# Designing a minibinder against a Motiliproteus flavin reductase

How does a small helical protein grip the side of a β-sheet? This site on the flavin reductase from Motiliproteus mixes greasy side chains with polar and charged ones, spread over strands and neighboring loops. A binder has to cover the nonpolar surface without burying polar groups that have no partner. All the structures and binding outcomes here are computational predictions, not assay results.

Target sequence: MCKVLTPSKETRALRGTFGKYPTGVAVAIAQNDEGELVGMTINSFTSASMVPPLVTWCIDRKAASYCTFANCQGFSLTILSAKQADLAQRFATRGIDKFKDIKLDNSHSIPALAGGSAVMRCHHYRSMLMGDHLILVGLVMDHDQTDKQPLVFAEGQFQRLAS

Starting binder, 68 residues: GAKRFAVTFADMERYMEVYTKVYELEEFLDGPEGDAATAAEREEAARQLRGYRVEFARLYELMKQLRN

Modelled complex:
């Protein structure tokens, strides 16, 4: 017998379905108009174009950093390494001083987390409001990578690639 | 001091256009279409590429400024 799911029950079920798709984990960083840093953990990063080099990611409209990211001129994306699950959790946690004692790479005008698997610095090219999220499009101006294995997110858990 | 210059949407679009032109001309000259082209066609592509590379270098310096 088919049961009708309410929107709240359907959303919980859908979140479980999305969780079957493994992703990387990144931290996005931008500056507000006062020069203060905001940052948040994301798993929605996608490469969108190679020529020109465009990337996308999504931010929840309810995120504390929403207004800063929606209005920023640029942002960094650090793909976290397998050893940075604590940083992933830290930048996913509301109401704490996320940047206290954090090592940053300040080699460009927009800082990024140090020690990741890879890093990108982007202009904020375009955005589209889509339901309860804003899709941001970044034009990649600079990037770098290391030999560190990336952090994985699947089924609601941070995980590592098998060695 | 020096004034900070904002990167505009038009700057971004021109940068992306020039990026694409340089990529396409490099791929032409280094690939089978360019290998099959006449010397005159290759010379014209090379001339365009030299011009676009100068513009790309200027745009890249502007564009690498990631804030107002």
């Amino acid at each position: 017998m088919c049961k009708v799911l309410t929107p709240s029950k359907e959303t919980r079920a859908l979140r479980g379905t999305f969780g079957k798709y493994p992703t990387g984990v990144a931290v996005a960083i931008a500056q507000n108009d006062e020069g203060e840093l905001v940052g948040m953990t994301i798993n929605s990063f996608t490469s969108a174009s190679m020529v020109p080099p465009l990337v996308t990611w999504c931010i929840d409209r309810k995120a504390a950093s929403y207004c800063t990211f929606a209005n920023c001129q640029g942002f960094s994306l650090t793909i976290l390494s397998a050893k940075q699950a604590d940083l992933a959790q830290r930048f996913a946690t509301r109401g704490i001083d996320k940047f206290k004692d954090i090592k940053l790479d300040n080699s460009h005008s927009i800082p990024a987390l140090a020690g990741g698997s890879a890093v990108m610095r982007c202009h904020h090219y375009r955005s589209m409001l889509m339901g309860d999220h804003l899709i941001l499009v970044g034009l990649v101006m600079d990037h770098d990578q290391t030999d560190k294995q990336p952090l994985v997110f699947a089924e609601g858990q941070f995980q590592r690639l098998a060695s | 001091g020096a004034k900070r210059f904002a990167v505009t949407f038009a700057d971004m679009e021109r940068y992306m256009e020039v990026y694409t032109k340089v990529y396409e001309l490099e791929e032409f000259l280094d690939g089978p279409e360019g290998d099959a082209a006449t010397a005159a066609e290759r010379e014209e592509a090379a001339r365009q590429l030299r011009g676009y590379r100068v513009e790309f270098a200027r745009l890249y310096e502007l564009m690498k400024q990631l804030r107002n």

At the start, the binder's first helix lies across target V51, P52, P53, L54, Y125 and L139, while its third helix meets target H123 and M141. Each round makes replacements in the parent, the best binder so far, and is judged against it.

Round 1. Y15F + M16F + M63L + L66I is predicted to be severely damaging. In the parent, these residues cover a stretch of the target from P52 and L54 to H123 and M141. The variant cannot be placed reliably, so contacts offer no explanation, though keeping side chains hydrophobic is evidently not enough.

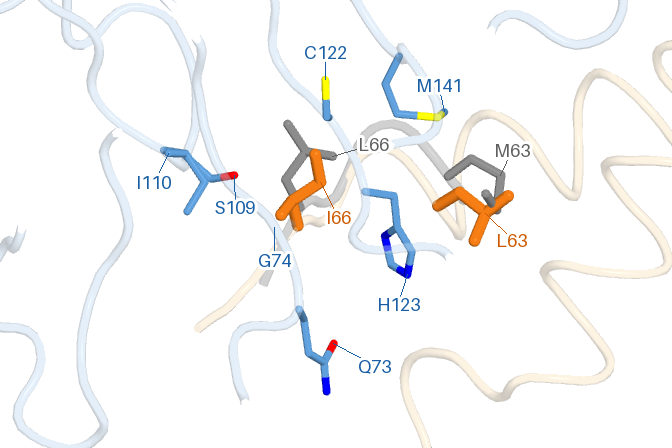
L66I and M63L near target I110, H123 and M141, with old side chains in gray, new ones in orange and target residues in blue. Here and below, any dashes link polar atoms that lie close in one sampled model; a bond that most other predictions lack is treated as absent in the text.

Round 2. V7Q + M16K + Y23W + M63T is computed to be highly unfavorable. Again no trustworthy binding arrangement emerges. Binder M16 normally nestles among target P52, L54, Y125 and L139, where a lysine's charge could be costly to bury, but the other replacements may share the blame.

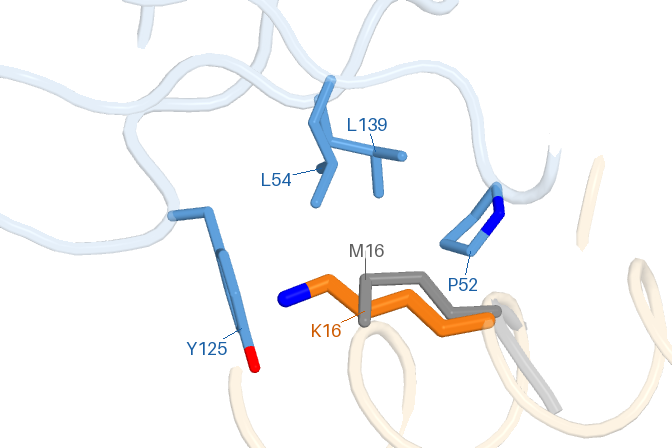
M16K beside target P52, L54, Y125 and L139, with the variant overlaid on the earlier design's pose.

Round 3. F9R + Y60R is predicted to stabilize the complex. Binder F9 rested against target Y125 and R126, and Y60 against M141. Now R9 hydrogen-bonds to the Y125 backbone, despite the like charge of nearby R126, while R60 bonds to the M141 backbone and forms a salt bridge with target D142. Arginine's long reach and hydrogen-bond donors plausibly suit these exposed backbone groups. The binder also shifts: its R4 and F5 engage target D33 and Q73, and its L66 gives up several contacts. This variant becomes the parent.

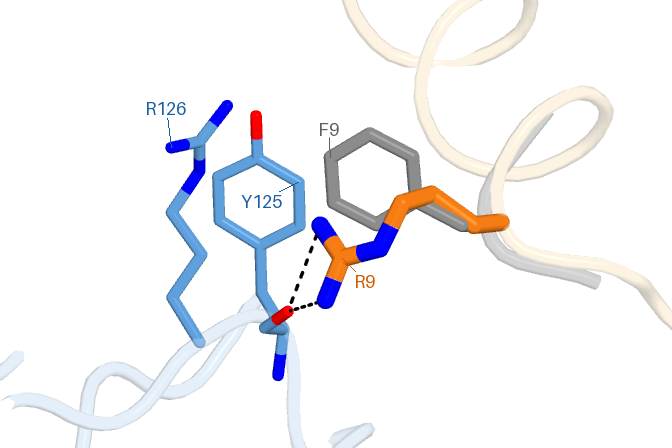
F9R next to target Y125 and R126.

Round 4. F5L + T20V is computed to be unfavorable. Binder F5 lay against target Q73, I110 and H123, with a backbone hydrogen bond to Q73, whereas leucine finds no lasting partner. The binder moves, and its R4 leaves target D33. Since V20 still meets target V51, the missing ring is the likelier cause.

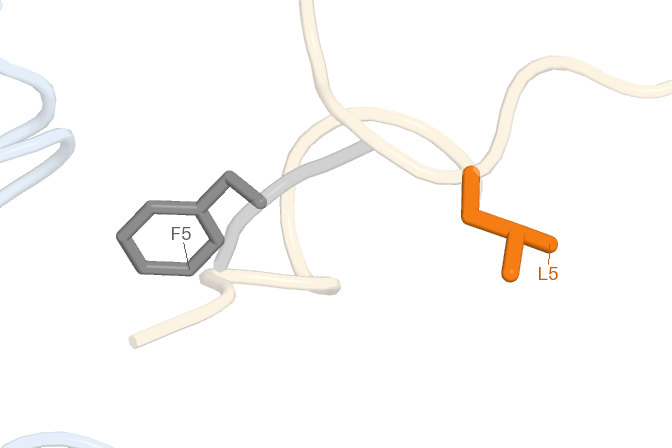
F5L with the old binder overlaid on the new pose, and no target residue near enough to draw.

Round 5. E13K + Y19F is predicted to destabilize the complex substantially. Binder F19 keeps the tyrosine's contacts with target V51, P52 and P53, but K13 loses the glutamate's hydrogen bond to target Y125. The charge reversal may also be unwelcome near target R126. Farther away, binder R4 and F5 lose their links to target D33 and Q73.

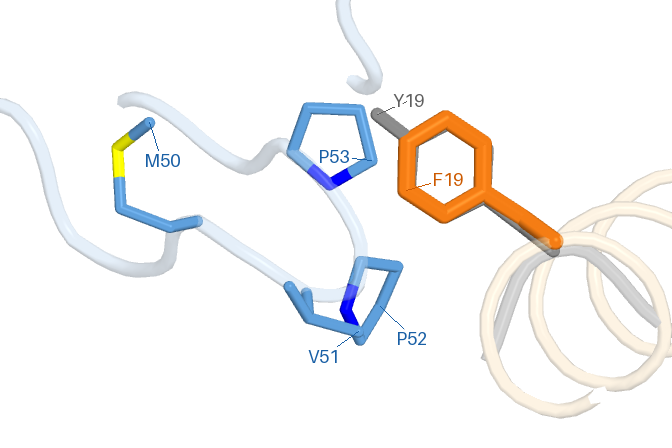
Y19F against target M50, V51, P52 and P53.

Round 6. G1R + V7Y + T38S + G51E is predicted to be advantageous. Binder V7 only grazed target H123, while tyrosine both leans on it and hydrogen-bonds to it. That is the most visible gain, although it is not tested alone and binder M12 and M63 each lose an interaction with H123. Binder R1 merely brushes the target, and S38 and E51 make no steady contact. All four replacements carry forward.

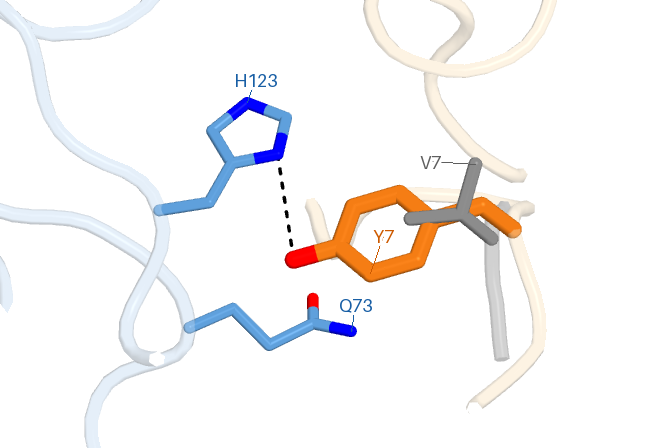
V7Y beside target Q73 and H123.

Round 7. R4K + Y15L + R60Q + K64G is predicted to destabilize the complex. Binder K4 preserves the salt bridge to target D33, but R60 and K64 both paired with target D142, and neither successor engages the target. Binder L15 also gives up most of the tyrosine's coverage of target L139 and M141. Lost charge pairing and lost packing could each contribute.

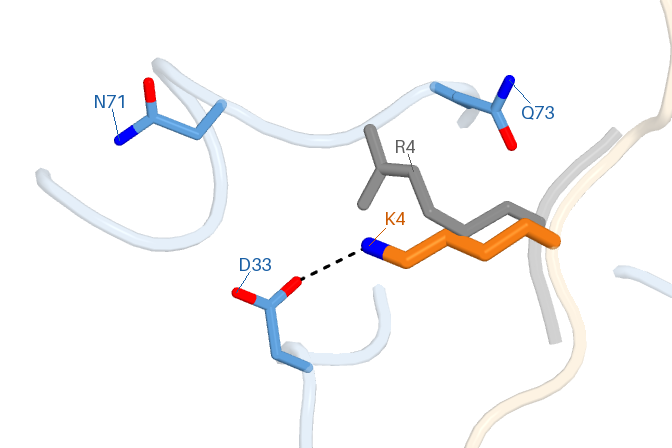
R4K among target D33, N71 and Q73.

Round 8. Y23F + L66I is predicted to be tolerated, with no real change. Binder F23 sits against target V51 as the tyrosine did, suggesting that the hydroxyl is dispensable here. Binder I66 loosens the leucine's contact with target S109 at no evident cost. The parent is kept.

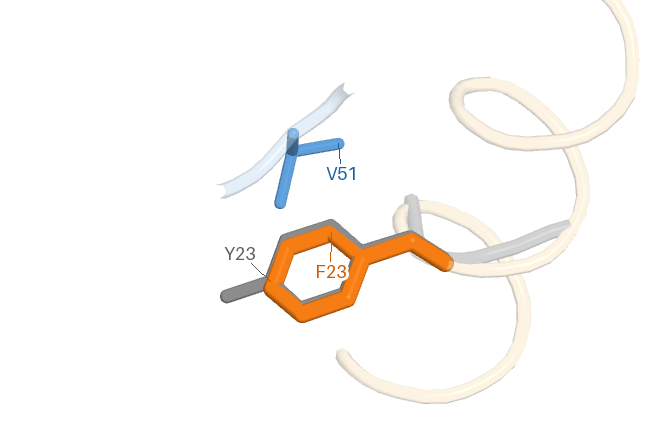
Y23F alongside target V51.

Round 9. R4K + F5R + Y7F + M63V is computed to be strongly unfavorable. The binder shifts, K4 no longer pairs with target D33, and R5 abandons the site that F5 occupied. Binder F7 still touches target H123 but cannot hydrogen-bond to it, and the shorter V63 reaches only target M141. New contacts from binder M12 and Y15 apparently cannot compensate.

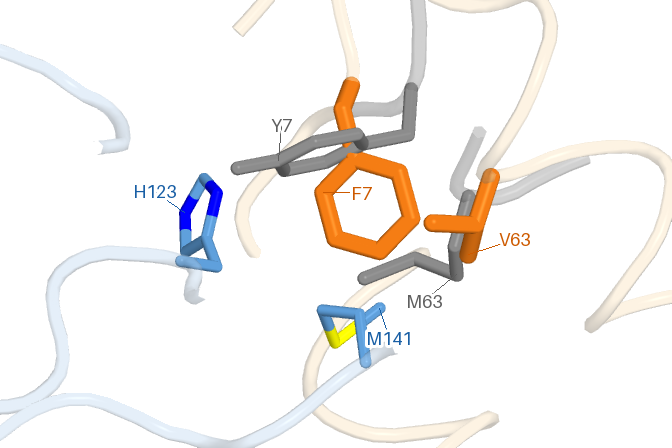
M63V and Y7F near target H123 and M141, with the old binder overlaid on the new pose.

Round 10. M12H + Y19L is predicted to be very damaging. Binder Y19 spanned target V51, P52 and P53, but leucine meets only P53, perhaps because prolines stack best against a flat ring. Binder H12 adds target L139 to the methionine's contact with Y125, though it brings a polar group onto greasy surface. Binder R9 also detaches from target Y125.

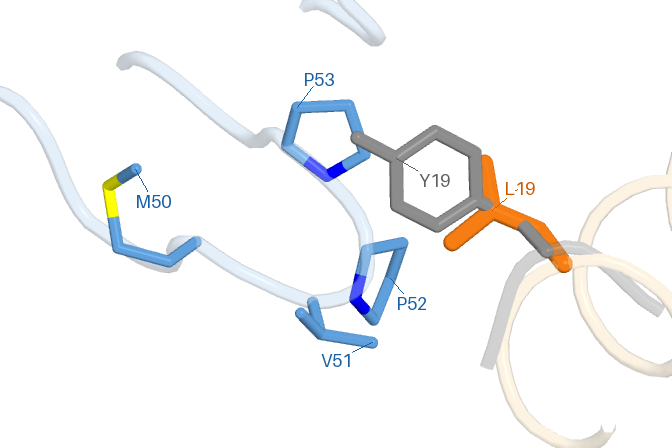
Y19L by target V51, P52 and P53.

Round 11. F5H + R9M + M16I + Y23Q is predicted to destabilize the complex sharply. Binder H5 gains a hydrogen bond to target S109 but loses the backbone bond to Q73. Binder M9 cannot reproduce arginine's bond to the target Y125 backbone, and I16 falls short of target L54. Binder Q23 still meets target V51. With losses so scattered, no single cause stands out.

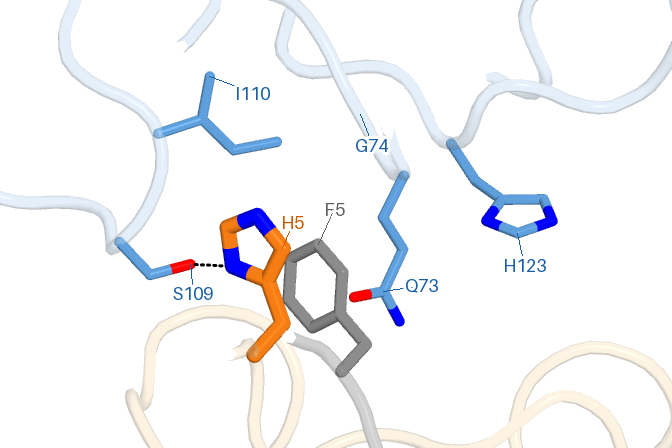
F5H near target Q73, S109, I110 and H123.

Round 12. F5Y + V22I + E61A + K64D is computed to be favorable. Binder Y5 retains the phenylalanine's contacts and adds a hydrogen bond to target S109, presumably through its hydroxyl. Binder D64 forfeits the lysine's salt bridge to target D142, so that pairing seems expendable while R60 keeps its own. Binder I22 and A61 stay off the interface, and M12 picks up target H123 and L139. The credit cannot be divided, and the whole set enters the parent.

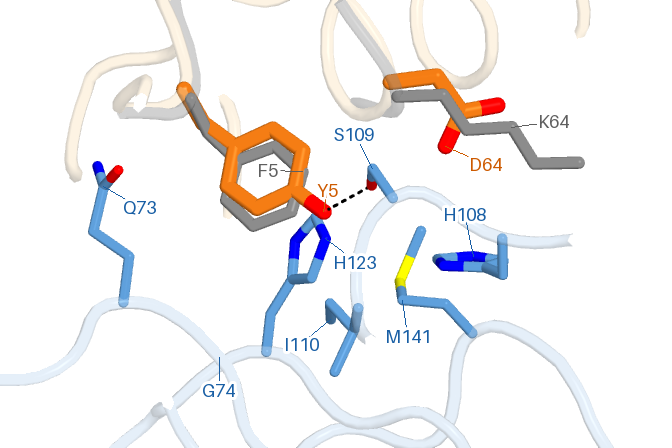
F5Y and K64D with target Q73, S109, I110, H123 and M141.

Round 13. R1W + Y5H + M16L + Y23W is predicted to be highly damaging. Binder H5 lacks the tyrosine's links to target S109 and I110, and L16 misses target L54, which methionine reached. Binder W23 stays on target V51 and W1 finds target Q31, but A2 and R4 release target D33. Even new bonds from binder E13 to target Y125 and R126 do not rescue the variant.

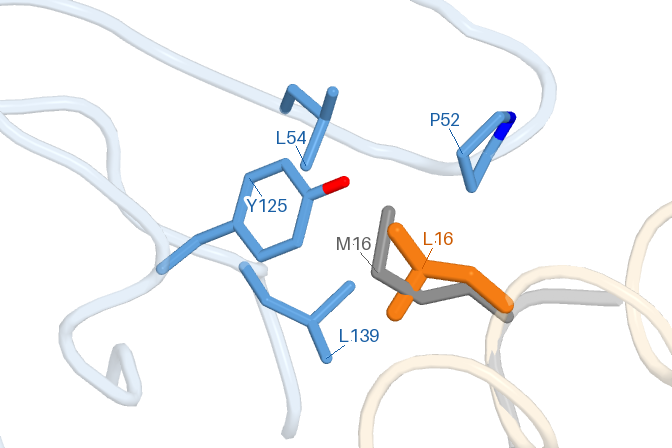
M16L among target P52, L54, Y125 and L139.

Round 14. R1F + Y5G + Y7M + T20E is computed to be very unfavorable. Binder G5 has no side chain to fill the tyrosine's place, M7 only skims target H123, and F1 finds no partner. With binder A2 and R4 also leaving target D33, the N-terminal loop loses most of its grip. Binder E20 meanwhile puts a charge against nonpolar target V51 and P52.

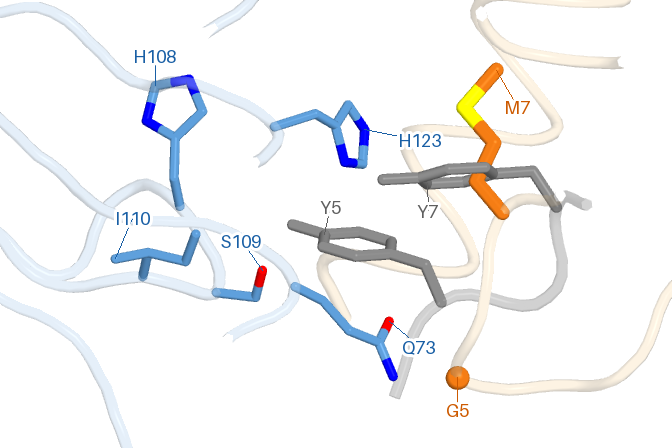
Y5G and Y7M near target Q73, S109, I110 and H123.

Round 15. T20S + R60N is predicted to destabilize the complex greatly. Asparagine is neutral and much shorter than arginine, and it loses the bond to the target M141 backbone and the salt bridge to D142. Serine lacks threonine's methyl group and scarcely reaches target V51. The arginine looks like the larger loss, though the two are not separated.

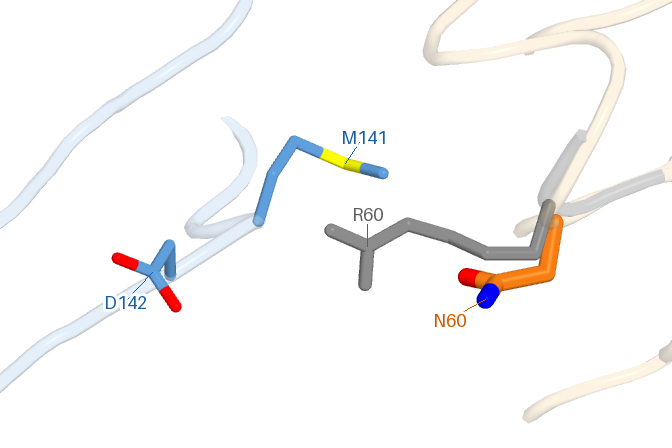
R60N beside target M141 and D142.

Round 16. R9E + M16V + R60Q + M63F is predicted to be severely damaging. Binder E9 and Q60 both disengage, removing the arginines' bonds to the target backbone. Glutamate might seem a natural partner for target R126, yet no salt bridge appears. Binder V16 loses target L54, as isoleucine and leucine did, while F63 keeps the methionine's contacts with target H123 and M141.

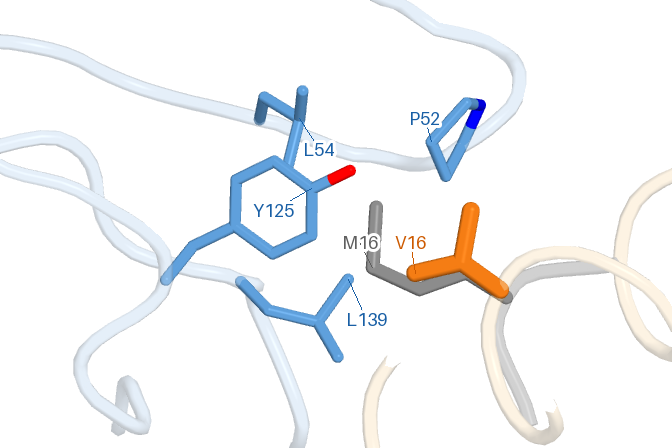
M16V facing target P52, L54, Y125 and L139.

Round 17. Y5F + Y7H + T20V + R60Y is computed to be strongly unfavorable. Every new residue still touches the target, with V20 staying on target V51. What disappears is polar: the hydrogen bonds from binder positions 5 and 7 to target S109 and H123, and those from position 60 to M141 and D142. This suggests that packing alone cannot stand in for them.

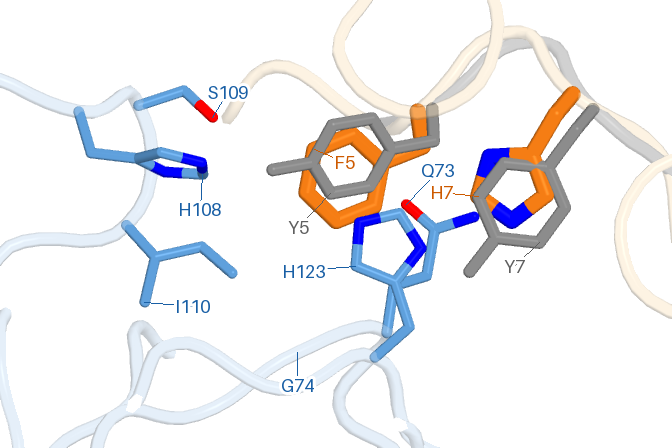
Y5F and Y7H with target Q73, S109, I110 and H123.

Round 18. A2I + Y5W is predicted to be damaging. Binder I2 keeps the backbone bond to target D33 and adds packing against D33 and G35. Binder W5 extends to target G74 but gives up the hydrogen bond to S109, and M12 slips off target L139. The added bulk seems a poor trade for those interactions.

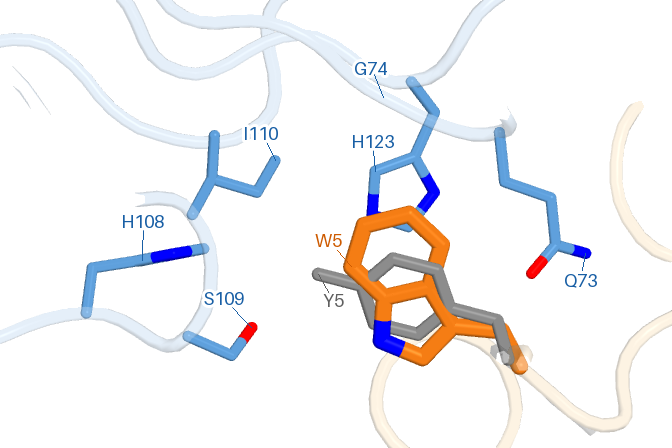
Y5W against target Q73, G74, S109, I110 and H123.

Round 19. A2H + Y7N is predicted to destabilize the complex severely. Binder H2 loses alanine's backbone bond to target D33, and N7 loses tyrosine's hold on target H123. The binder shifts, and its R4 and Y5 lose their bonds to target D33 and Q73 too, hinting that the loop's contacts depend on one another.

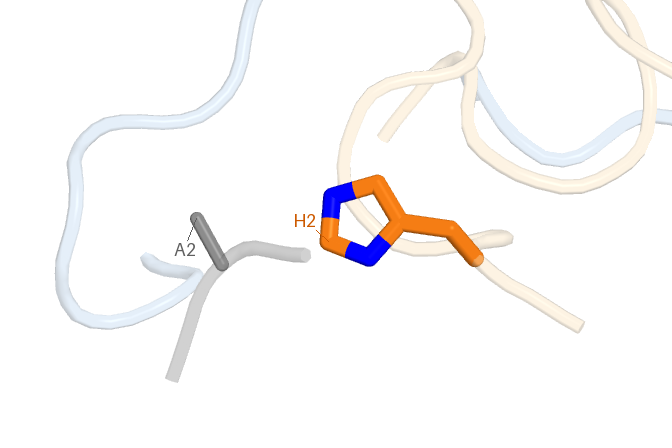
A2H with the old binder overlaid on the new pose, and no target residue within drawing range.

The best design is the one from round 12, which carries G1R + F5Y + V7Y + F9R + V22I + T38S + G51E + Y60R + E61A + K64D. It is predicted to bind far better than the starting design, with a confidently modelled interface.

Final binder: RAKRYAYTRADMERYMEVYTKIYELEEFLDGPEGDAASAAEREEAARQLREYRVEFARLRALMDQLRN

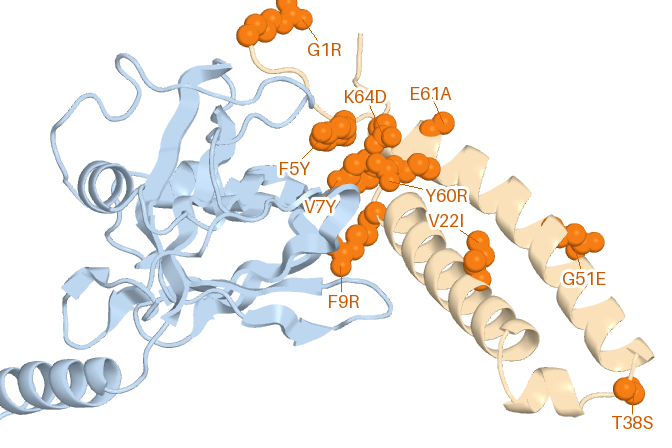
The final complex, with the target in pale blue, the binder in pale orange and side chains that differ from the start as orange spheres.

So what does this target want? Because replacements came in groups, preferences at single positions remain inferences, but the predictions favor a hydrophobic center with polar anchors around it. In the center, binder M12, Y15, M16, Y19 and M63 cover the target's V51 to L54 stretch along with H123, Y125, L139 and M141. Position 16 appears to suit a long, unbranched methionine that reaches L54, and positions 15 and 19 an aromatic ring. Binder T20 and Y23 flank target V51, and phenylalanine also serves at 23.

Around that center, the predictions favor arginines at binder positions 9 and 60, which bond to the target backbone at Y125 and M141, with R60 also pairing with target D142. In the N-terminal loop they favor tyrosines at 5 and 7, which combine packing with hydrogen bonds to target S109 and H123, while binder A2 and R4 hold target D33. They disfavor shortening the arginines, removing the loop's rings or hydroxyls, and putting branched or charged side chains at 16. Extra contacts are not expected to help when they cost one of these anchors.